Redesigning an antibody Fv against a DUF2283 protein

The target was a DUF2283 domain-containing protein from Actinomycetota.

Target sequence: MPDDYEIAVDFMDMTNDRHLWARAADARPGLELSIGRHVVVGDEDADPKVARIVAIDADGNVELEVLPGSVESHSDLLAPA

Starting Fv, numbered sequentially along each chain: VH: QVQLQESGPGLVKPSETLSLTCTVSGSFTKFDFWHWVRQPPGKGLEGLGVIMARGSPSYNSALMSRVTISKDNSKSQVSLKMSSLTAADTAVYYCARISIDDDSIVWGQGTTVTVSS VL: DIQMTQSPSSLSASLGDRVTISCSASQGYSYSANWYQQKPDGTVKLLIYYHRILESGVPSRFSGSGSGTDYTLTISSLQPEDIATYYCQQERTVVLTFGGGTKLEIK

In silico complex, binder last:
């Protein structure tokens, strides 16, 4: 997993409402997942984006809303290191 | 830079099928969503449908029985077909691309379609 | 289906005025609202995306805000080139969903 994003996604799967699903296995080990949290998501063929966790299913898979704009334009939504 | 140009007939008879093509030039990415939008004279913009990055279309529910959107990546084209035309389908028709990658939205110049006997 | 209700439908203001246009979505689920300018010649141009992010090259007198179902477009000081019809659009629907438009004229 590259250091510049926390959850690996495939932007090809994005719906026109900007939603994606990612499996728990696609997240960086130890990443705390909670509804409403903003995370950095990445596809190796594109620049990273900020996404909000909107649902977590029984298997730990997450539904993400991918925000338009750069990671920098949403830096205030990300937790301090 | 991405440029979009709509093409098709300017005048079509009622009950016929409209066929429009949106020709794309410039960068064509796998992450793009392609929309068709129309504007009847003196009225607002009305979305007709979208074809998503993997080629799955979705349509305006009021028109879905009459509308088909498809894309041909080898020709850099996105197409609209609309059957059973009436005078109410007279409008300027636009294609538009929404890029997930750079968040840009690019509109074509629009093409005027008149449905008249 | 999500409906976008835009108000006012038309607006007349003086040069230099602060202009505010409102848009409401019919449902309280997730939101991303865009604002477009359509010039009298029919040219459509994106102004604001994700309800608040200014598109590159758009003058800073344009700004957007909103939360939940309610969004606003503001022009801080109206200029002559701002004569246009303005549309809000909810990009989170299956198909682009536009408000009815606000025709802006200068007194």
């Amino acid at each position: 997993m590259p250091d510049d994003y926390e959850i690996a996604v495939d932007f090809m799967d994005m719906t026109n409402d900007r939603h994606l699903w990612a499996r728990a296995a696609d997240a960086r080990p130890g990443l705390e997942l909670s509804i409403g949290r903003h995370v950095v998501v990445g596809d190796e063929d594109a620049d990273p984006k900020v996404a909000r966790i909107v649902a977590i299913d029984a298997d730990g898979n997450v539904e993400l809303e991918v925000l338009p704009g750069s990671v920098e334009s949403h830096s205030d939504l990300l937790a301090p290191a | 830079q991405v440029q979009l140009q709509e093409s098709g007939p300017g005048l079509v008879k009622p009950s016929e099928t409209l066929s429009l093509t949106c020709t794309v030039s410039g960068s064509f990415t796998k992450f793009d969503f392609w929309h068709w939008v129309r504007q009847p004279p003196g009225k607002g913009l009305e979305g007709l449908g979208v074809i998503m990055a993997r080629g799955s279309p979705s349509y305006n529910s009021a028109l879905m029985s009459r509308v088909t959107i498809s894309k041909d990546n080898s020709k850099s084209q996105v197409s609209l077909k609309m059957s059973s035309l009436t005078a109410a389908d007279t409008a300027v028709y636009y294609c538009a691309r929404i890029s997930i990658d750079d968040d840009s939205i690019v509109w074509g110049q629009g093409t005027t379609v008149t449905v008249s006997s | 289906d999500i409906q976008m209700t835009q108000s006012p439908s038309s607006l007349s203001a003086s040069l230099g005025d602060r202009v505010t246009i409102s848009c409401s979505a019919s449902q309280g689920y997730s939101y991303s609202a865009n604002w477009y300018q359509q010039k009298p010649d029919g040219t459509v141009k994106l102004l604001i995306y994700y309800h608040r992010i200014l598109e590159s090259g758009v003058p800073s007198r344009f700004s957007g805000s909103g939360s939940g179902t309610d969004y606003t477009l503001t022009i801080s000081s109206l200029q002559p080139e701002d004569i246009a019809t303005y549309y809000c659009q909810q990009e989170r629907t299956v198909v682009l969903t536009f408000g009815g438009g606000t025709k802006l004229e200068i007194k």

All structures and binding changes here are a computer model's predictions, not experimental observations.

1. Predicted binding after heavy-chain F31L was about the same. In CDR-H1, Phe31 had rested against the target's Phe11, Met12, Asp45 and Ala46, while leucine kept only Phe11. The ring's wider reach seemed dispensable, but the starting design remained the running best.

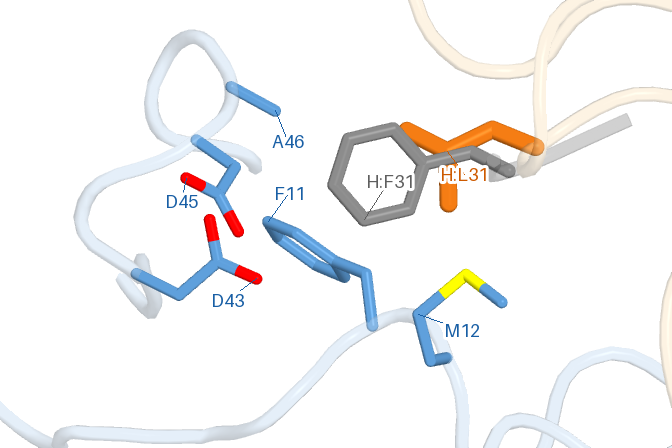
Heavy-chain F31L near target Phe11, Met12 and Asp45, with the old side chain gray, the new one orange and target residues blue. In every panel, a dashed line is a polar contact in that particular model; only those that persist from model to model count as bonds in the text.

2. For heavy-chain D101S + light-chain I53L + V94S, predicted affinity showed no real departure from the running best. In CDR-H3, Ser101 removed a negative charge near the target's Asp47 but lost a backbone hydrogen bond to its Lys49. Leu53 and Ser94 turned glancing contacts into packing on target Ser73 and Asn16, respectively. Gains and losses may have cancelled, and none was kept.

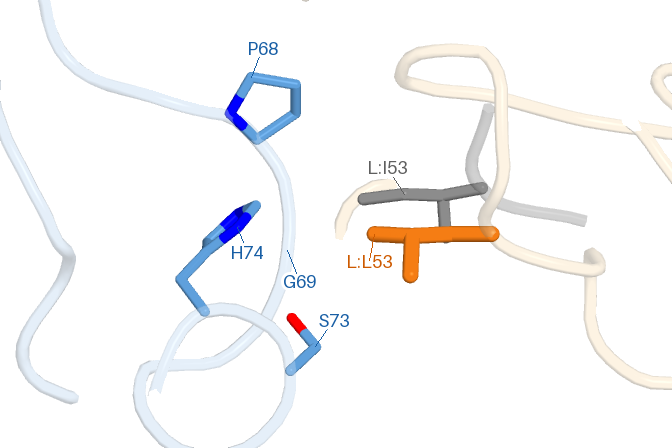
Light-chain I53L beside target Pro68, Gly69, Ser73 and His74.

3. The binder with heavy-chain M52N was predicted to outbind the running best by a wide margin. In CDR-H2, methionine had simply leaned on the target's Thr15 and Asn16. Asparagine hydrogen-bonded to Asn16 and the backbone of Met14, suggesting that a small amide suited this loop's polar groups. Heavy-chain Ser58 also settled against Asn16, and light-chain Tyr31 engaged target Arg52. This candidate became the running best.

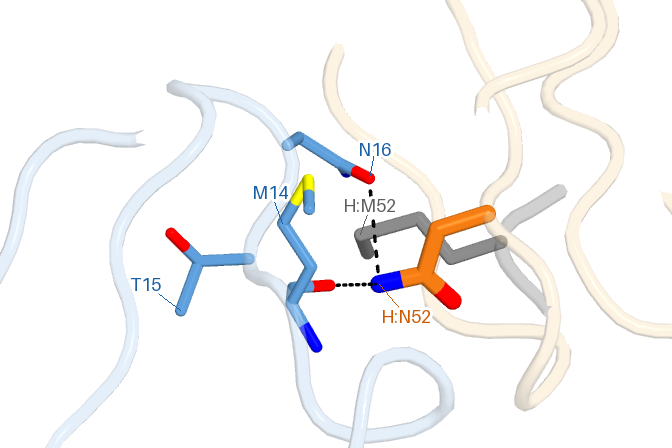
Heavy-chain M52N beside target Met14, Thr15 and Asn16.

4. Against the running best, light-chain Y31I came out equivalent in the model. The CDR-L1 tyrosine had packed against and hydrogen-bonded to target Arg52, whereas isoleucine found no lasting partner. Either that contact was worth little, or a new salt bridge from heavy-chain Asp103 to target Arg18 compensated. Tyr31 stayed.

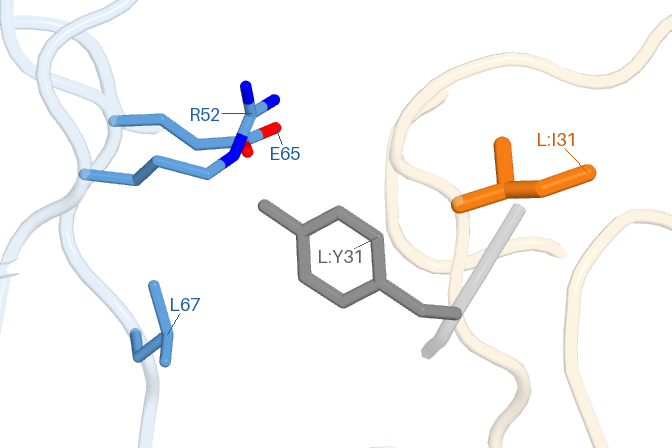
Light-chain Y31I near target Arg52, Glu65 and Leu67.

5. Affinity for heavy-chain F31G + R54H + light-chain Y50P was estimated to be lower than that of the running best. Gly31 gave up nearly all the phenylalanine's packing. His54 traded salt bridges to the target's Asp10 and Asp13 for a hydrogen bond to its Met12 backbone. In CDR-L2, Pro50 touched target Pro68 and Gly69 but lost Leu67 and His74. Any of these could have contributed, and all were dropped.

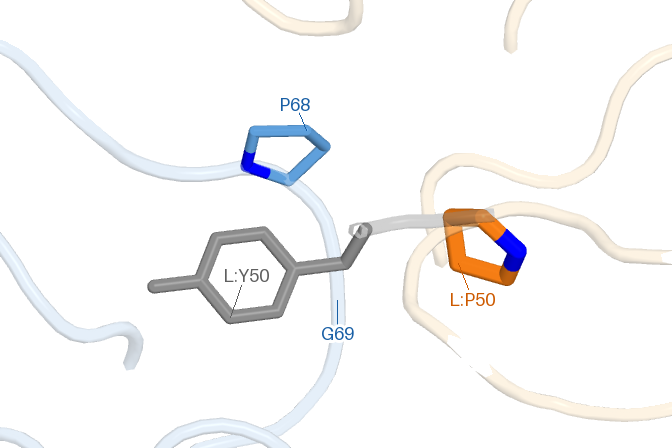
Light-chain Y50P near target Pro68 and Gly69, with the old binder laid onto the new pose.

6. With heavy-chain K30V, recognition of the target was expected to deteriorate. Valine preserved the CDR-H1 lysine's packing on target Met12 but could not replace its salt bridge to Asp45. Positive charge appeared to matter beside this acidic loop, and Lys30 stayed.

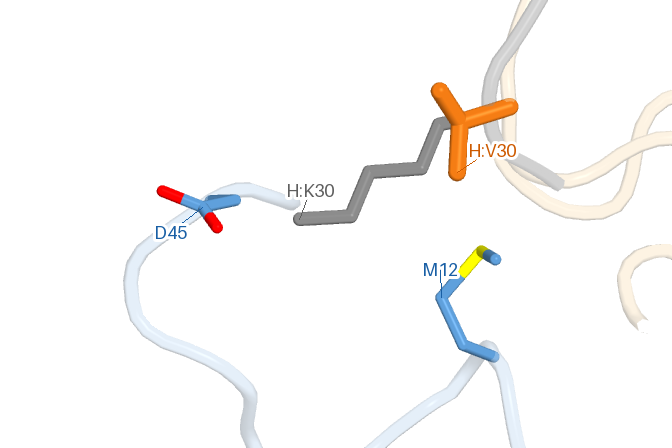
Heavy-chain K30V beside target Met12 and Asp45.

7. Predicted binding after heavy-chain I100D was much weaker. In CDR-H3, aspartate kept the backbone hydrogen bond to target Lys49 and gained a salt bridge to Arg18, but abandoned isoleucine's packing on Met14. The ion pair probably could not repay the cost of putting a charge in a hydrophobic spot. The replacement was discarded.

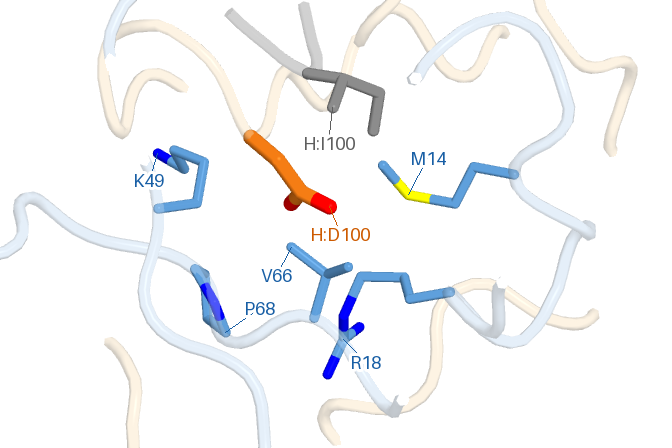
Heavy-chain I100D among target Met14, Arg18 and Lys49.

8. For heavy-chain R54F + S58G + light-chain Y31F, predicted affinity fell far below the running best, and the model could not place the binder reliably. The replacements removed groups that had bonded to the target: Arg54's charge at Asp10 and Asp13, Ser58's hydroxyl at Asn16, and Tyr31's hydroxyl at Arg52. With no trustworthy structure, the cause remained uncertain, and none was kept.

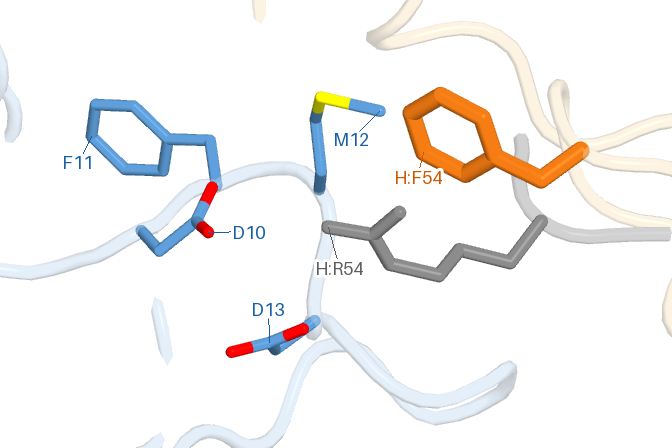
Heavy-chain R54F with target Asp10, Phe11, Met12 and Asp13.

9. The binder with heavy-chain F33Y was predicted to underperform the running best badly. The CDR-H1 phenylalanine had packed on the target's Met14, Thr15 and Asn16. Tyrosine lost the packing on Thr15 but added hydrogen bonds to the Met14 and Thr15 backbone. These contacts did not explain so large a drop, though the hydroxyl may have crowded a snug site. Phe33 stayed.

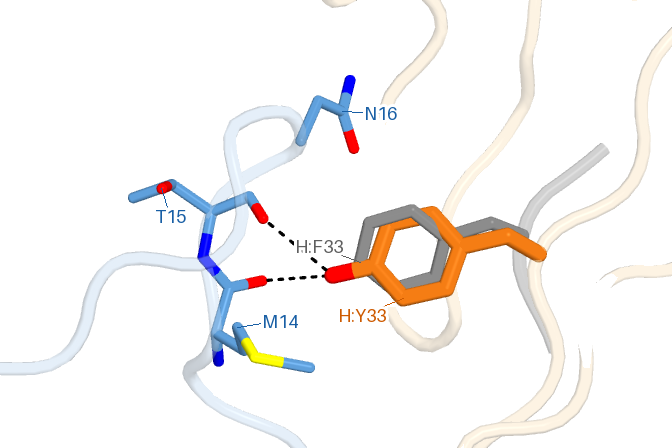
Heavy-chain F33Y against target Met14, Thr15 and Asn16.

10. Compared with the running best, heavy-chain R54H + S56R + D103F came out far worse in the model. His54 lost the salt bridges to target Asp10 and Asp13, although Arg56 took them over. Phe103 packed on target Met14, Arg18, Val66 and Pro68, but surrendered aspartate's salt bridge to Lys49 and hydrogen bond to the Gly69 backbone. The new contacts apparently did not make up for the old, and the set was discarded without a single culprit emerging.

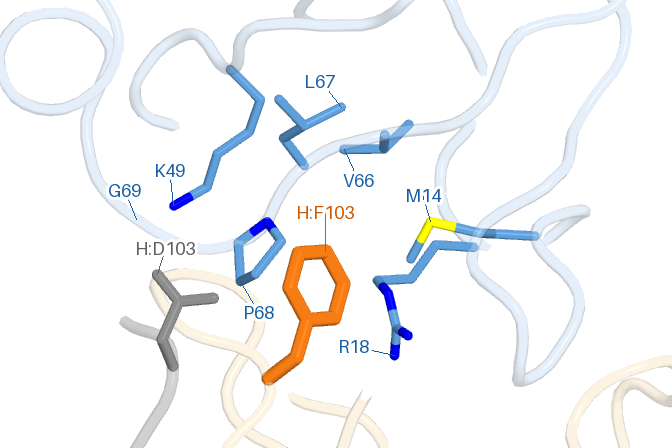
Heavy-chain D103F among target Met14, Arg18, Lys49, Pro68 and Gly69.

11. The heavy-chain N52T + S58D + light-chain Y31R candidate had a lower estimated affinity than the running best. Thr52 lost asparagine's hydrogen bonds to target Met14 and Asn16, while Asp58 still bonded to Asn16 but no longer packed on it. Arg31 put a positive charge near the target's own Arg52. Both lost bonds and repulsion were plausible causes, and nothing was carried forward.

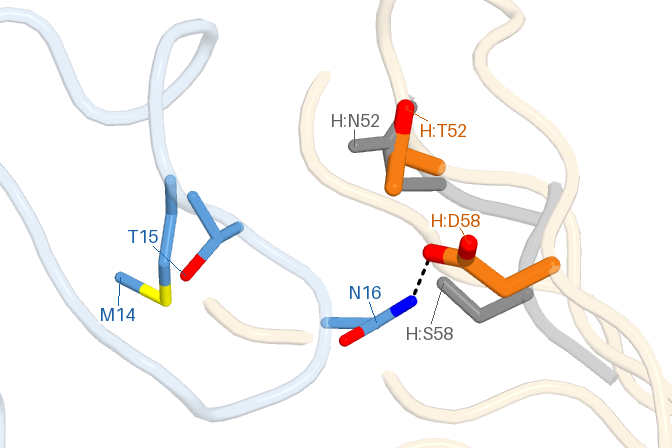
Heavy-chain N52T + S58D beside target Met14, Thr15 and Asn16.

12. With light-chain V94A, recognition of the target was expected to improve. Both valine and alanine at this CDR-L3 position packed on target Asn16 and Asp17, so the contacts offered no clear explanation. A smaller nonpolar side chain may simply have fitted more easily. This candidate became the running best.

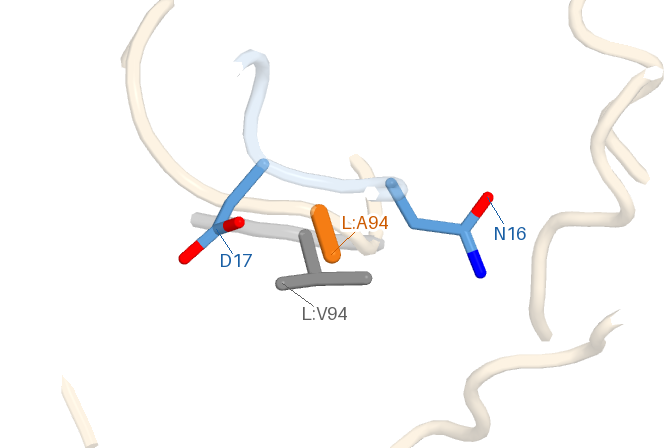
Light-chain V94A beside target Asn16 and Asp17.

13. Predicted binding after heavy-chain I98L + D103E + light-chain I53L was essentially unchanged. Glu103 reproduced aspartate's contacts, including salt bridges to target Arg18 and Lys49, suggesting that either acid could serve. Leu98 only grazed Arg18, where isoleucine had had no stable contact, and Leu53 again packed on target Ser73. None was adopted.

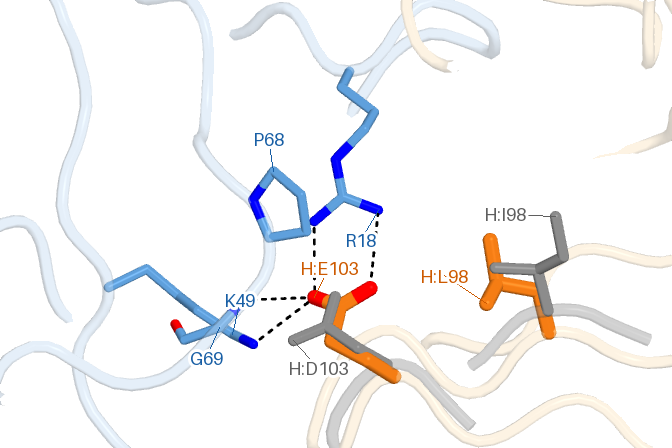
Heavy-chain D103E + I98L near target Arg18, Lys49, Pro68 and Gly69.

14. For light-chain R52S, predicted affinity stayed level with the running best. The CDR-L2 arginine had formed a salt bridge with target Asp76 and a hydrogen bond to the Ser73 backbone, and serine kept neither. Those bonds apparently added little, perhaps because water competed for them. The arginine was retained.

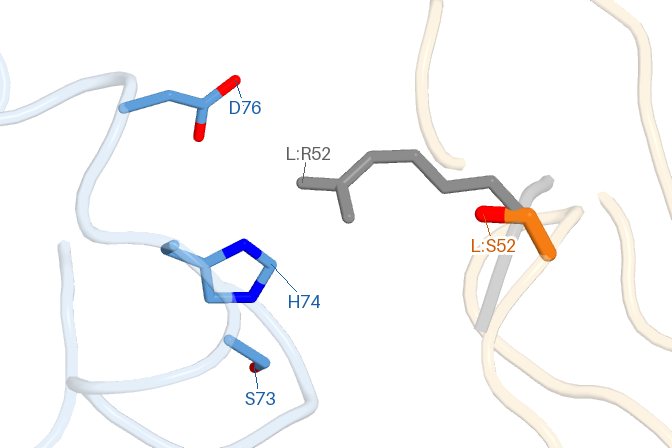
Light-chain R52S near target Ser73, His74 and Asp76.

15. The binder with heavy-chain K30R + light-chain S32W + I53L was predicted to outbind the running best. Arg30 kept lysine's salt bridges to target Asp43 and Asp45 and also packed on Met12. In CDR-L1, where serine had made no lasting contact, Trp32 spread across target Arg18, Glu65, Leu67 and Pro68. Leu53 packed on target Ser73. The tryptophan's new surface was a plausible contributor, but no candidate tested it alone. All three entered the running best.

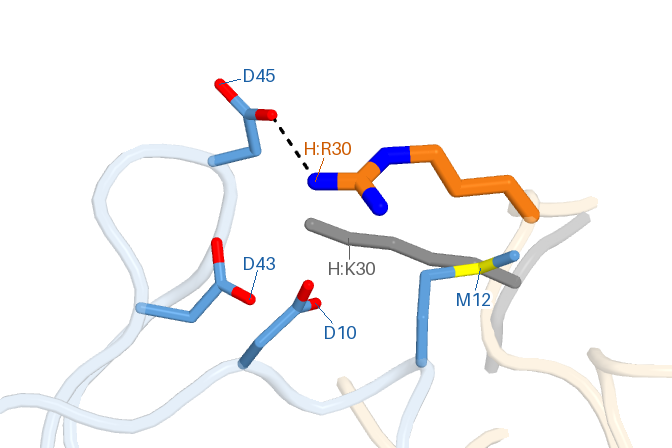
Heavy-chain K30R near target Met12, Asp43 and Asp45.

16. Set against the running best, light-chain E91R came out worse in the model. The CDR-L3 glutamate had formed a salt bridge with target Arg18. Arginine gained a hydrogen bond to the target's Asn16 backbone and packed on Asp17 and Arg18, but turned attraction into likely repulsion. Glu91 stayed.

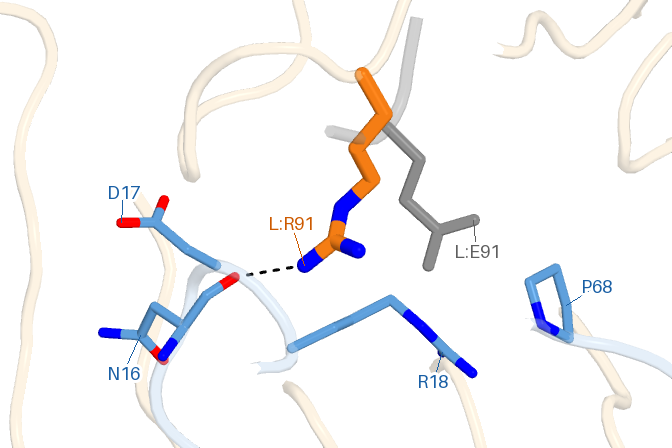
Light-chain E91R beside target Asn16, Asp17 and Arg18.

17. The heavy-chain I100R candidate's affinity was estimated to be far lower than that of the running best. Arginine still touched target Met14, but lost isoleucine's packing on Phe11 and its backbone hydrogen bond to Lys49, and brought positive charge close to Arg18. Together with I100D, this suggested that the site disfavored either charge. Ile100 stayed.

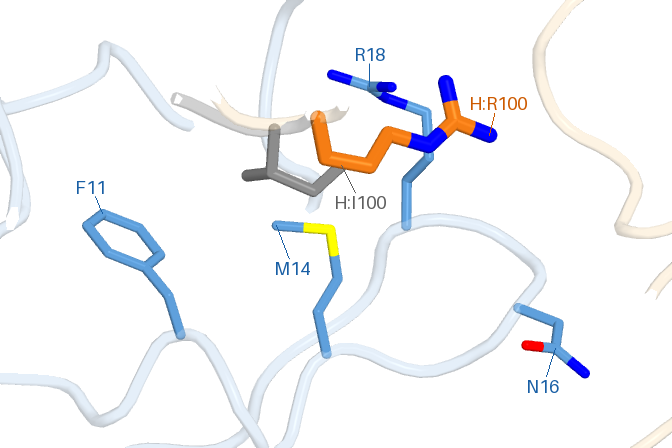
Heavy-chain I100R among target Phe11, Met14, Asn16 and Arg18.

The best design overall was candidate 15, carrying heavy-chain K30R + M52N and light-chain S32W + I53L + V94A. It was predicted to bind far better than the starting Fv, with a confidently modelled interface.

Final sequence: VH: QVQLQESGPGLVKPSETLSLTCTVSGSFTRFDFWHWVRQPPGKGLEGLGVINARGSPSYNSALMSRVTISKDNSKSQVSLKMSSLTAADTAVYYCARISIDDDSIVWGQGTTVTVSS VL: DIQMTQSPSSLSASLGDRVTISCSASQGYSYWANWYQQKPDGTVKLLIYYHRLLESGVPSRFSGSGSGTDYTLTISSLQPEDIATYYCQQERTAVLTFGGGTKLEIK

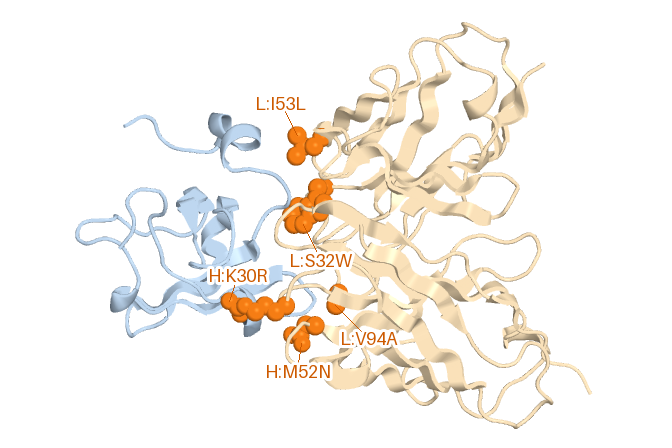
The final complex, with the target pale blue, the binder pale orange and side chains that differ from the start as orange spheres.

The predictions favored a close fit around the target's Met14 to Asn16 loop: asparagine at heavy-chain 52 for hydrogen bonds, phenylalanine at heavy-chain 33 and isoleucine at heavy-chain 100 for nonpolar packing, and a small alanine at light-chain 94. They also favored complementary charges, with a basic heavy-chain 30 facing target Asp43 and Asp45, and an acidic light-chain 91 facing target Arg18.

Less certain, because they were changed only in combinations, were arginine at heavy-chain 54 for target Asp10 and Asp13, an acid at heavy-chain 103 for target Lys49, and tryptophan at light-chain 32 over target Leu67 and Pro68. Light-chain 31 and 52 could lose their contacts at little predicted cost. The changes to avoid were a charge at heavy-chain 100, tyrosine at heavy-chain 33, loss of the positive charge at heavy-chain 30, and a positive charge beside the target's Arg18.